Mutating a minibinder against a Chitinophaga thioredoxin-type protein

Target sequence: MKRYLGILLMGVVLTNCGIKETIPDISLQMPDSTSYFNIARIPKGKPLLLIYYQPYCEACRAEWKDIAANMEKLKDVQFCLITDHPYNDMMAFYKNYNLEQYPNVMVGRDSGHVFMRRYKPNATPYNVFFDKGKRYRGGGTTVLNFHQLDSLINKL

Starting binder sequence: MISEEIRKKVEKEARKYLKDDEDYEEFVEFLKEISHLSKEKIVRNVIVYMRFVGIDDPEFKRFLKKYILGED

Modelled complex:
Amino acid sequence: MKRYLGILLMGVVLTNCGIKETIPDISLQMPDSTSYFNIARIPKGKPLLLIYYQPYCEACRAEWKDIAANMEKLKDVQFCLITDHPYNDMMAFYKNYNLEQYPNVMVGRDSGHVFMRRYKPNATPYNVFFDKGKRYRGGGTTVLNFHQLDSLINKL
Amino acid sequence: MISEEIRKKVEKEARKYLKDDEDYEEFVEFLKEISHLSKEKIVRNVIVYMRFVGIDDPEFKRFLKKYILGED
Repeated sequence: MKRYLGILLMGVVLTNCGIKETIPDISLQMPDSTSYFNIARIPKGKPLLLIYYQPYCEACRAEWKDIAANMEKLKDVQFCLITDHPYNDMMAFYKNYNLEQYPNVMVGRDSGHVFMRRYKPNATPYNVFFDKGKRYRGGGTTVLNFHQLDSLINKL
Repeated sequence: MISEEIRKKVEKEARKYLKDDEDYEEFVEFLKEISHLSKEKIVRNVIVYMRFVGIDDPEFKRFLKKYILGED
């Protein structure tokens, strides 16, 4: 009798090797409005958390507030906050939380909706983890608190 | 767009900050991949990249503006 877990593991491995194993090719519109940065070119050496959010989402705001409150313990984690909402809504969030102050934080607009097509998130925030070698380590709609994030980072 | 000559100058300057050989080789490949962009976009992309490596140095930023954009 074959276990469903065994079938799922084989399916996940095949999918991860071809699609989920690397940082997606997403060109983000930067806060300066005119430049774009492709997140596939984020350098190795530190764990990366992609946070797909909506600027007015209460859970997204709560997750960010908890990260920011503990940032001194997270300086070696790279954060990339991604939204497909309009540029002005992104900038309202960016300014409200003073995101420019954090050198380990990138903020950008996915005008091409590439994140949505790649990960098909069913809720926000949607978190995607990559280790310091930029290999995929998991993702989902769980709203993270600092203890969960710290535990994940220590396993990467 | 930047010439190979300018690209090599940027690589040599970045080496002062990127001491690890693997970090440096990764930067070299990154710069090659973006060298077709406009000069302003190249400067922005390099600044973002280096910030994530932990390097946010005013001297390096001035170098980029001088040698890529032709600014003083």

The target was a thiol-disulfide isomerase or thioredoxin from Chitinophaga, possibly just one domain of it, and the binder was a helical protein of 72 residues. The site ran from the target's D32 through a strand (S35 to F37), the helical R41 and a loop (I42 to K44), and also took in Q78 and the stretch from E100 to M106. The binder faced it with E26, F30 and E33 on helix 2, and R44, N45, V48, Y49, R51, F52 and V53 on helix 3. All structures and binding effects here were computed rather than measured, so they may be mistaken.

Round 1 made F30V and R51K in the starting binder, and predicted affinity was far lower. The binder's F30 had rested against the target's F37 and R41, while R51 had hydrogen-bonded to the target backbone at E100, Y102 and P103. The mutant could not be placed reliably on the target. Valine has less reach than phenylalanine, and lysine lacks arginine's broad array of hydrogen-bond donors, so either mutation could have been responsible.

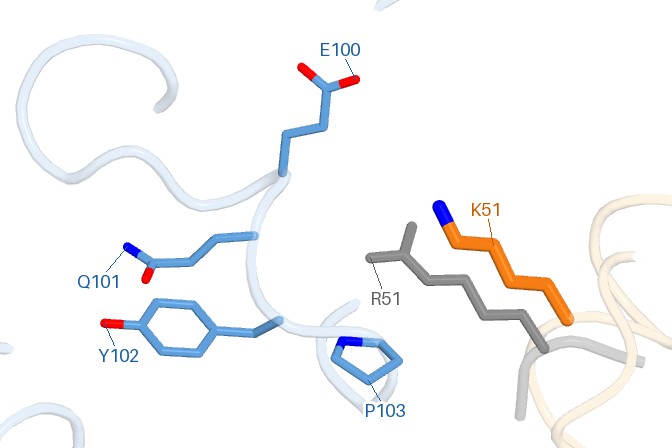
R51K beside target residues E100 to P103, with the old side chain in gray, the new one in orange and the target's residues in blue. In every panel, a dashed line is a polar contact in that particular model; the description keeps to bonds found in a majority of the models.

In round 2, R51T alone made the modelled interaction weaker. Threonine only grazed the target's P103, and the backbone hydrogen bonds made by arginine were gone. Such a short side chain probably could not span the gap to that part of the target.

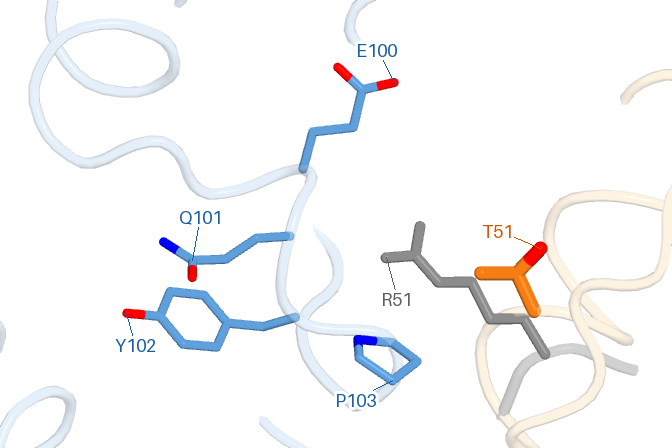
R51T with the target's E100, Q101, Y102 and P103.

Round 3 tried Y49Q, and computed binding went down sharply. The binder's tyrosine had lain against the target's P43, and with glutamine no credible complex emerged. Aromatic faces pair well with proline rings, so the likely loss was a broad, flat surface that a flexible amide could not replace.

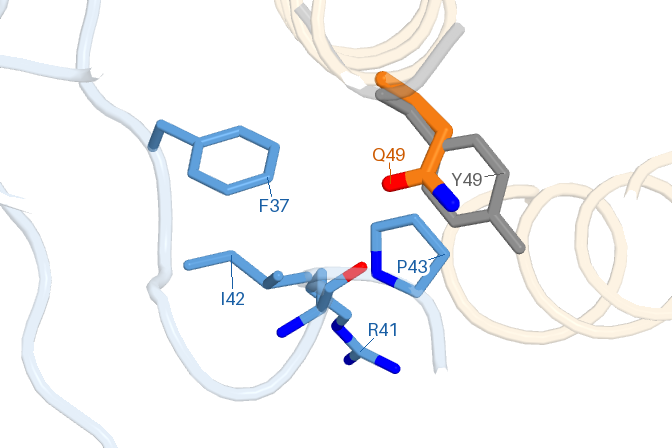
Y49Q near the target's F37, R41, I42 and P43.

K41I and F52Q came together in round 4 and left predicted affinity much lower. The binder's K41 had only brushed the target's T34, but F52 had nestled among the target's I42, Q78, N104, V105 and M106, with its backbone hydrogen-bonded to Q78. The mutant's position was uncertain. A polar amide in that partly greasy spot looked the likelier problem, though the pairing left this unproven.

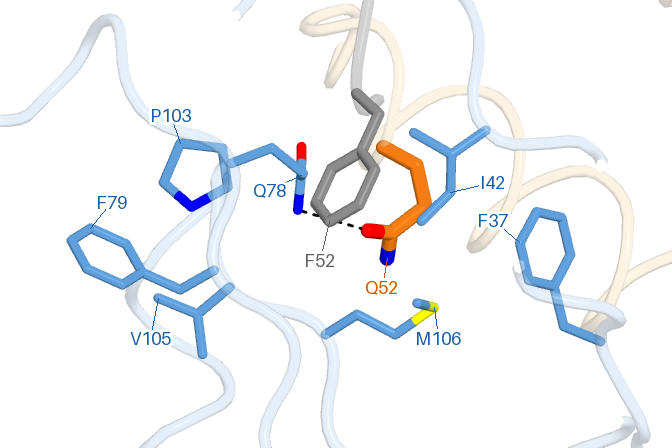
F52Q among target residues including I42, Q78, V105 and M106.

With E26Y in round 5, computed binding went down. The binder's glutamate had touched the target's P43 and K44 and hydrogen-bonded to the K44 backbone. Tyrosine kept only the packing against K44. The ring apparently could not make up for the lost hydrogen bond, and a negative charge may also have suited the neighbourhood of a lysine.

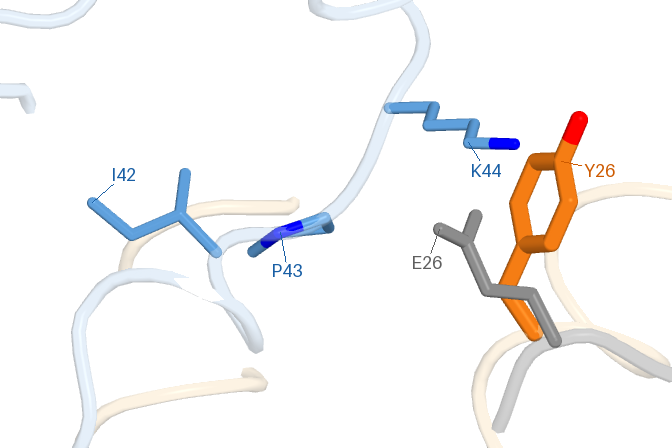
E26Y next to the target's I42, P43 and K44.

Round 6 introduced N45H, and the modelled interaction got far weaker. The binder's asparagine had hydrogen-bonded to the backbone of the target's Y36 while sitting against F37. Histidine gave no dependable binding arrangement. It can form hydrogen bonds too, but pairing with a strand backbone demands precise geometry, which the bulkier ring probably missed.

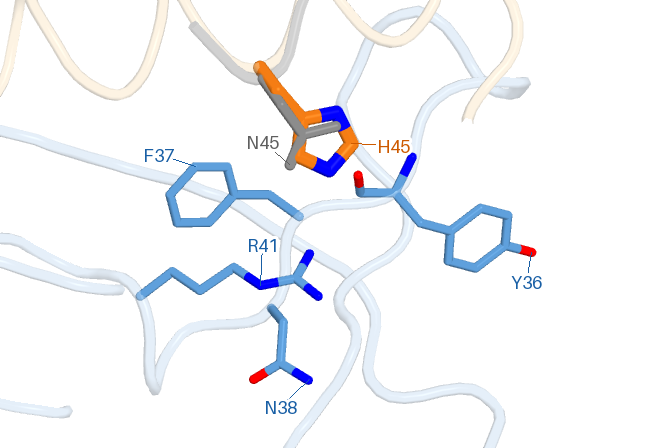
N45H beside the target's Y36, F37, N38 and R41.

Round 7 combined E26H with F52A, and predicted affinity was far lower. The binder lost both the glutamate that had bonded to the target's K44 backbone and the ring that had sat between I42, Q78 and M106, and it could not be docked convincingly. Alanine would be expected to leave a gap there, but position 26 had already proved sensitive, so both mutations may have contributed.

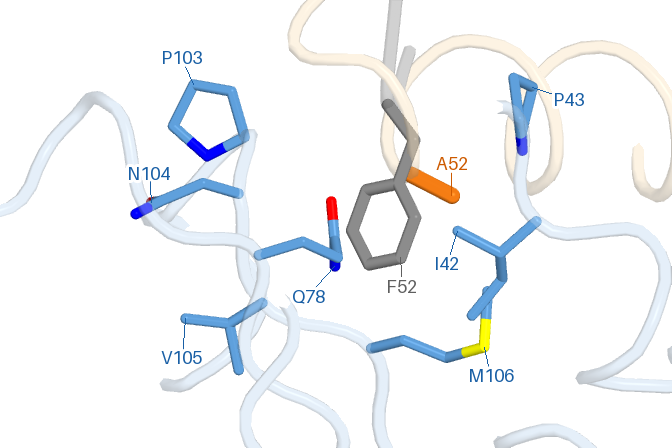
F52A with target residues including I42, P43, Q78 and M106.

For K41R plus V48A in round 8, computed binding stayed about the same. The binder's new R41 went beyond lysine's light touch, hydrogen-bonding to the backbone of the target's T34 and packing against S35. Its A48 still met the target's F37, as valine had. Either both changes mattered little or a gain offset a loss. Neither was kept.

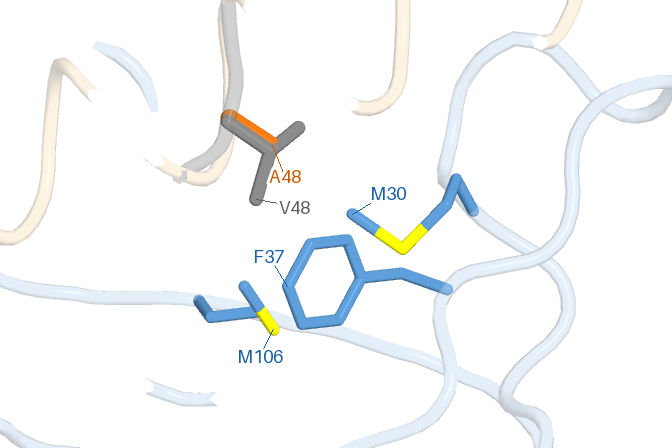
V48A facing the target's M30, F37 and M106.

Round 9 paired N45Y with F52M, and the modelled interaction became much weaker, with no trustworthy structure for the complex. Tyrosine put a large ring where the binder's small amide had bonded to the target's Y36 backbone. Methionine kept position 52 hydrophobic beside the target's Q78 and M106. Given the histidine result, I would suspect position 45, although this round could not separate the two.

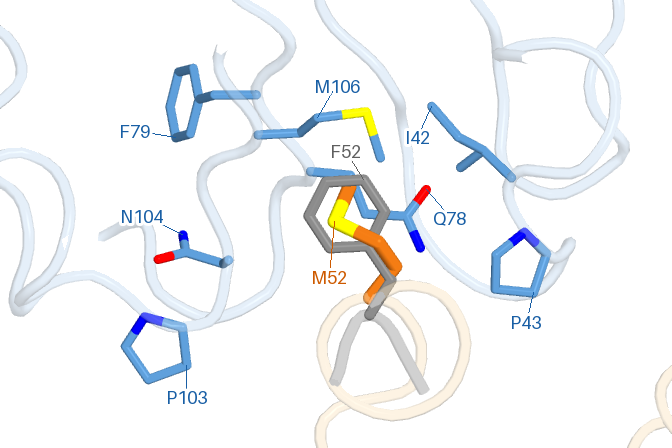
F52M surrounded by target residues including I42, Q78, N104 and M106.

F30Y, in round 10, lowered predicted affinity. The binder's phenylalanine had packed against both F37 and R41 of the target, whereas tyrosine met only R41. The two differ by just a hydroxyl, which perhaps pushed the ring away from the nonpolar contact with F37.

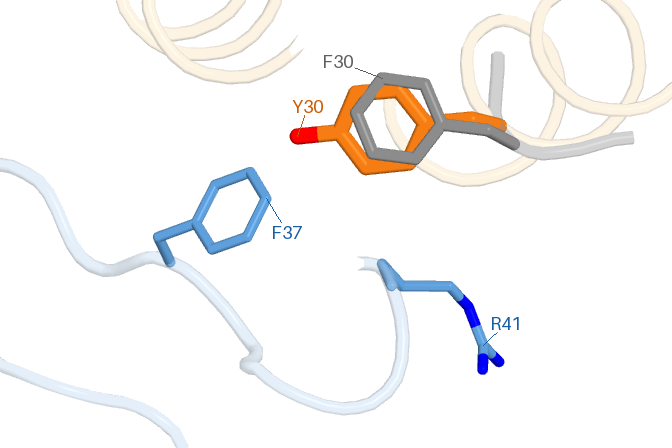
F30Y alongside the target's F37 and R41.

Round 11 made E33R and V53I, and computed binding went down steeply. The binder's E33 had formed a salt bridge with the target's R41, and V53 had touched the target's P43. No reliable placement was found for the mutant. Setting one arginine opposite another would be expected to turn attraction into repulsion, though crowding by the larger isoleucine could not be excluded.

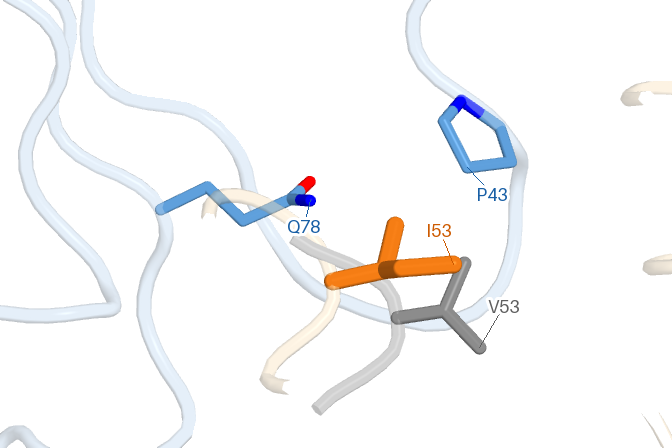
V53I near the target's P43 and Q78.

In round 12, Y49L with F52M gave a far weaker modelled interaction. Both binder positions stayed hydrophobic, but the rings that had met the target's P43 and the patch around M106 were gone, and the binding mode was left unresolved. Together with Y49Q, this suggested that position 49 needed an aromatic face and not simply a greasy side chain. The methionine's own effect remained unknown.

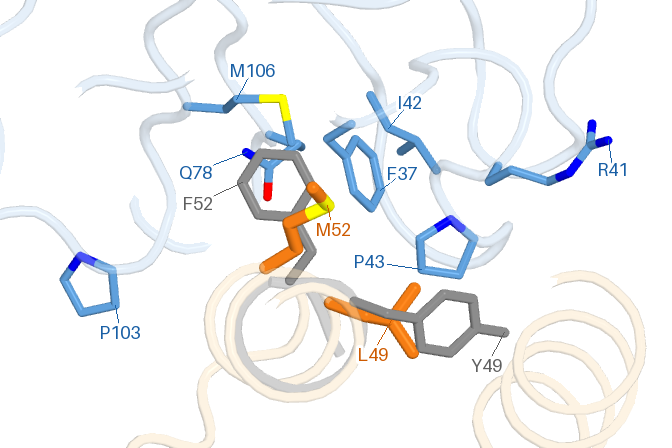
Y49L and F52M with target residues including F37, P43, Q78 and M106.

Round 13 tested R51E, and predicted affinity dropped a long way. The binder's arginine had bonded to the target backbone at E100, Y102 and P103, and the glutamate version had no well-defined position on the target. A carboxylate cannot donate hydrogen bonds to backbone carbonyls, and it may have been repelled by the target's E100. That could explain why it fared worse than the neutral threonine.

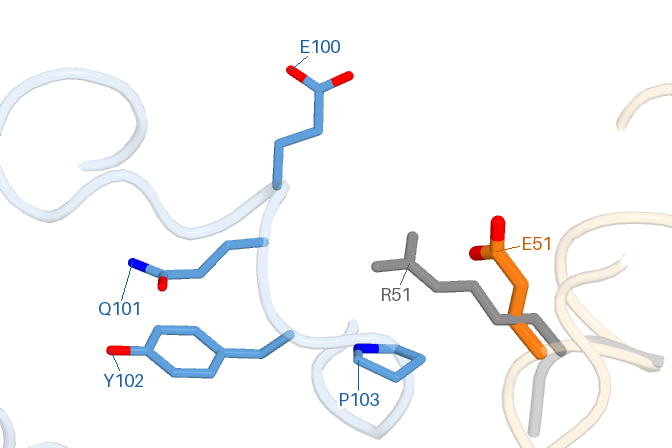
R51E opposite the target's E100 to P103.

After N45V and V53Y in round 14, computed binding was far down. Valine removed the binder amide that had bonded to the target's Y36 backbone, and tyrosine added considerable bulk where a valine had met the target's P43. The complex could not be modelled with confidence. The result fit the other substitutions at 45, but a clash at 53 was also plausible.

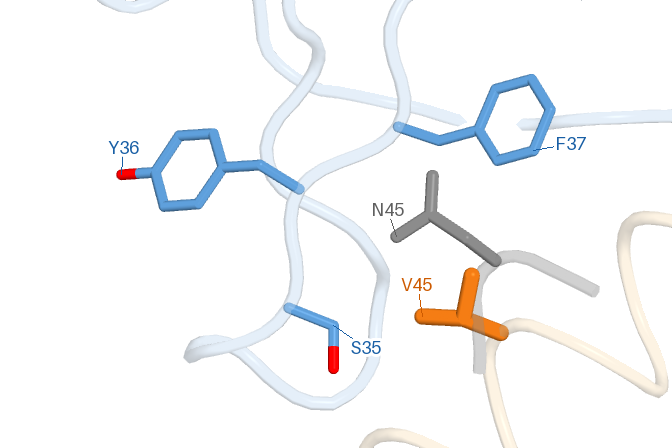
N45V beside the target's S35, Y36 and F37.

Round 15 tried V48I, and the modelled interaction was essentially unchanged. Isoleucine kept the contact with the target's F37 and also reached the target's M30. The added contact brought no clear benefit, so the binder's position 48 seemed tolerant of modest changes in nonpolar size. The mutation was not carried forward.

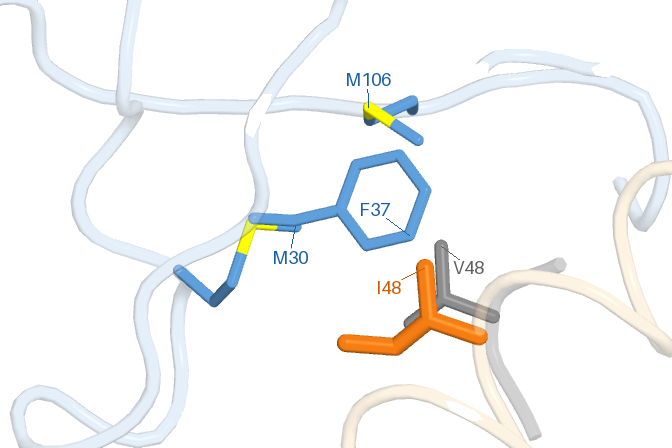
V48I with the target's M30, F37 and M106.

R44E followed in round 16 and brought predicted affinity lower. The binder's arginine had packed against the target's D32 and S35 and formed a salt bridge with D32. Glutamate instead placed a negative charge close to that aspartate, so repulsion was the likely cause.

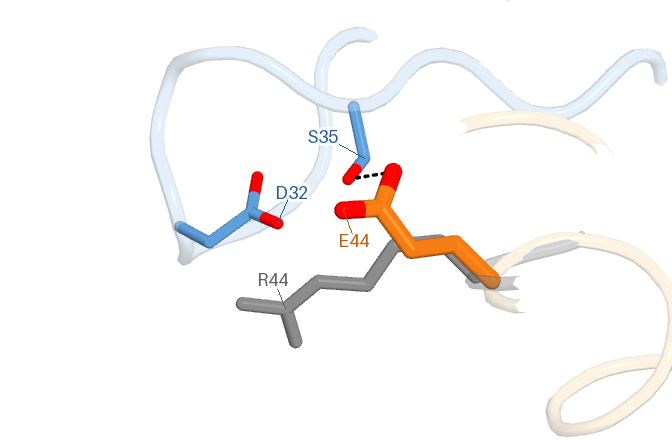
R44E near the target's D32 and S35.

Round 17 made R44S and Y49S, and the modelled interaction got much weaker. The two serines stripped the binder of its salt bridge to the target's D32 and its ring against the target's P43, leaving no convincing bound structure. Either loss could have hurt, as both positions had already been sensitive on their own. The starting binder remained the running best.

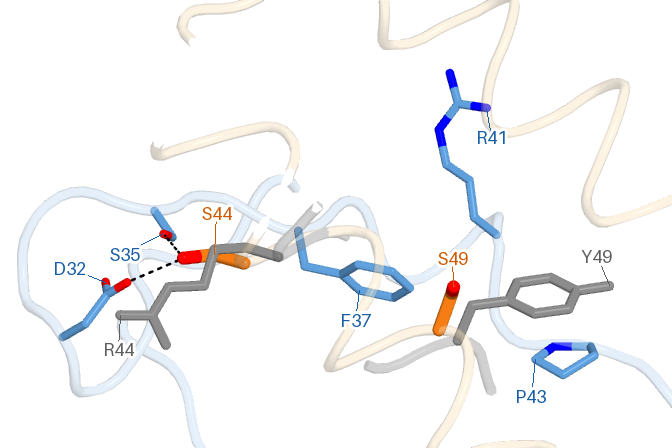
R44S and Y49S with the target's D32, S35, F37, R41 and P43.

Round 18 tried Y49W, and predicted affinity was far higher. Tryptophan kept tyrosine's contact with the target's P43, extended to F37 and hydrogen-bonded to the backbone of the target's R41. The indole probably suited this spot because it combined a wider aromatic face with an NH donor, a combination that glutamine, leucine and serine all lacked. Elsewhere, the binder's K41 now packed against the target's S35, while E26 stopped packing on the target's K44 and F52 lost touch with the target's N104 and V105. The Y49W design became the running best.

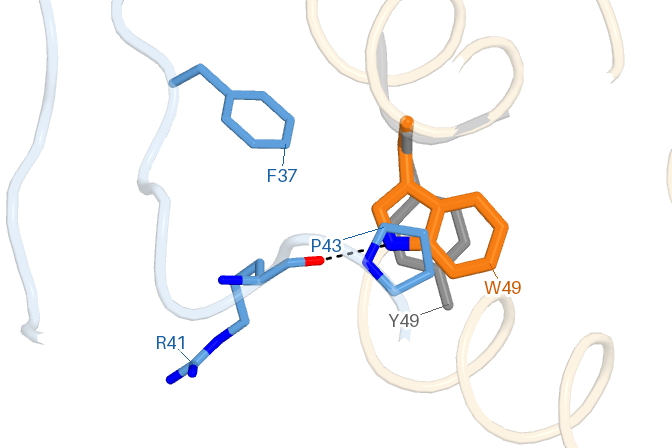
Y49W against the target's F37, R41 and P43.

Round 19 added K41E and F52M to the Y49W design, and computed binding went up. The binder's E41 kept the contact with the target's S35 and gained a hydrogen bond to the Y36 backbone. Its M52 gave up the target's I42 but regained N104 and V105, while retaining P43, Q78, M106 and the backbone bond to Q78. The binder's E26 also packed against the target's K44 again. A flexible methionine may have fitted better beside the new tryptophan, but neither mutation was tested alone, so the credit belonged to the pair. The earlier losses involving F52M may therefore have come from its partners, N45Y and Y49L, or from the absence of W49. Both mutations were kept.

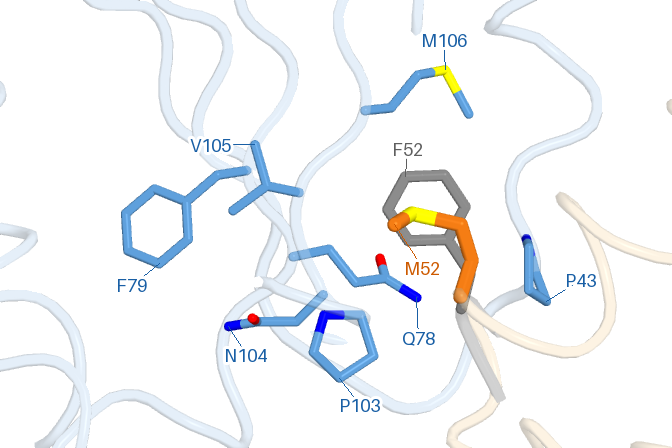
F52M among target residues including P43, Q78, N104, V105 and M106.

The best design overall carried K41E, Y49W and F52M, with a confidently modelled interface and far higher predicted affinity than the start. In it, the binder's E26 also formed a salt bridge with the target's K134. Its R44 packed only on the target's S35, without the D32 salt bridge, and its R51 kept the hydrogen bond to the target's E100 backbone and the packing on P103.

Final binder sequence: MISEEIRKKVEKEARKYLKDDEDYEEFVEFLKEISHLSKEEIVRNVIVWMRMVGIDDPEFKRFLKKYILGED

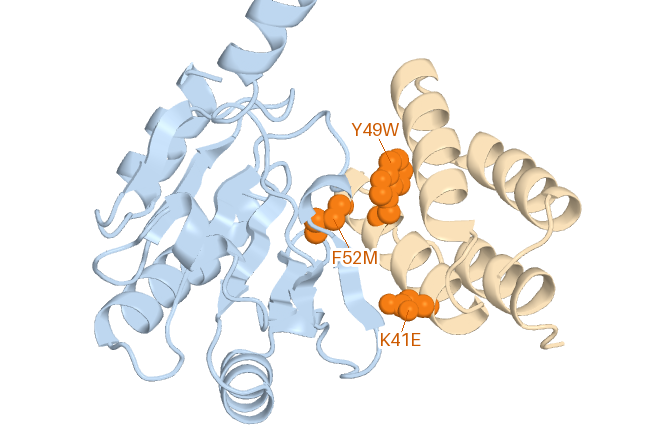
The whole final complex, with the target in pale blue, the binder in pale orange and the side chains that differ from the start as orange spheres.

For this target, the predictions favored nonpolar cover over its F37 and P43, surrounded by hydrogen bonds to its backbone. On the binder, that meant a large aromatic at 49, best of all tryptophan, with phenylalanine at 30 and a sizeable hydrophobic residue at 52, where methionine did well alongside E41 and W49. The favored polar anchors were the binder's N45 at the target's Y36, R51 at the target's E100 to P103, and E26 at the target's K44. The binder's E33 complemented the target's R41, while position 48 tolerated small aliphatic changes.

The predictions argued against losing the ring at binder position 49, replacing N45 or R51, putting tyrosine at 26 or 30, or placing an acid at 44 near the target's D32. Small or polar residues at 52, a positive charge at 33 and larger residues at 53 also looked unfavorable, though those were only seen in combination with other mutations.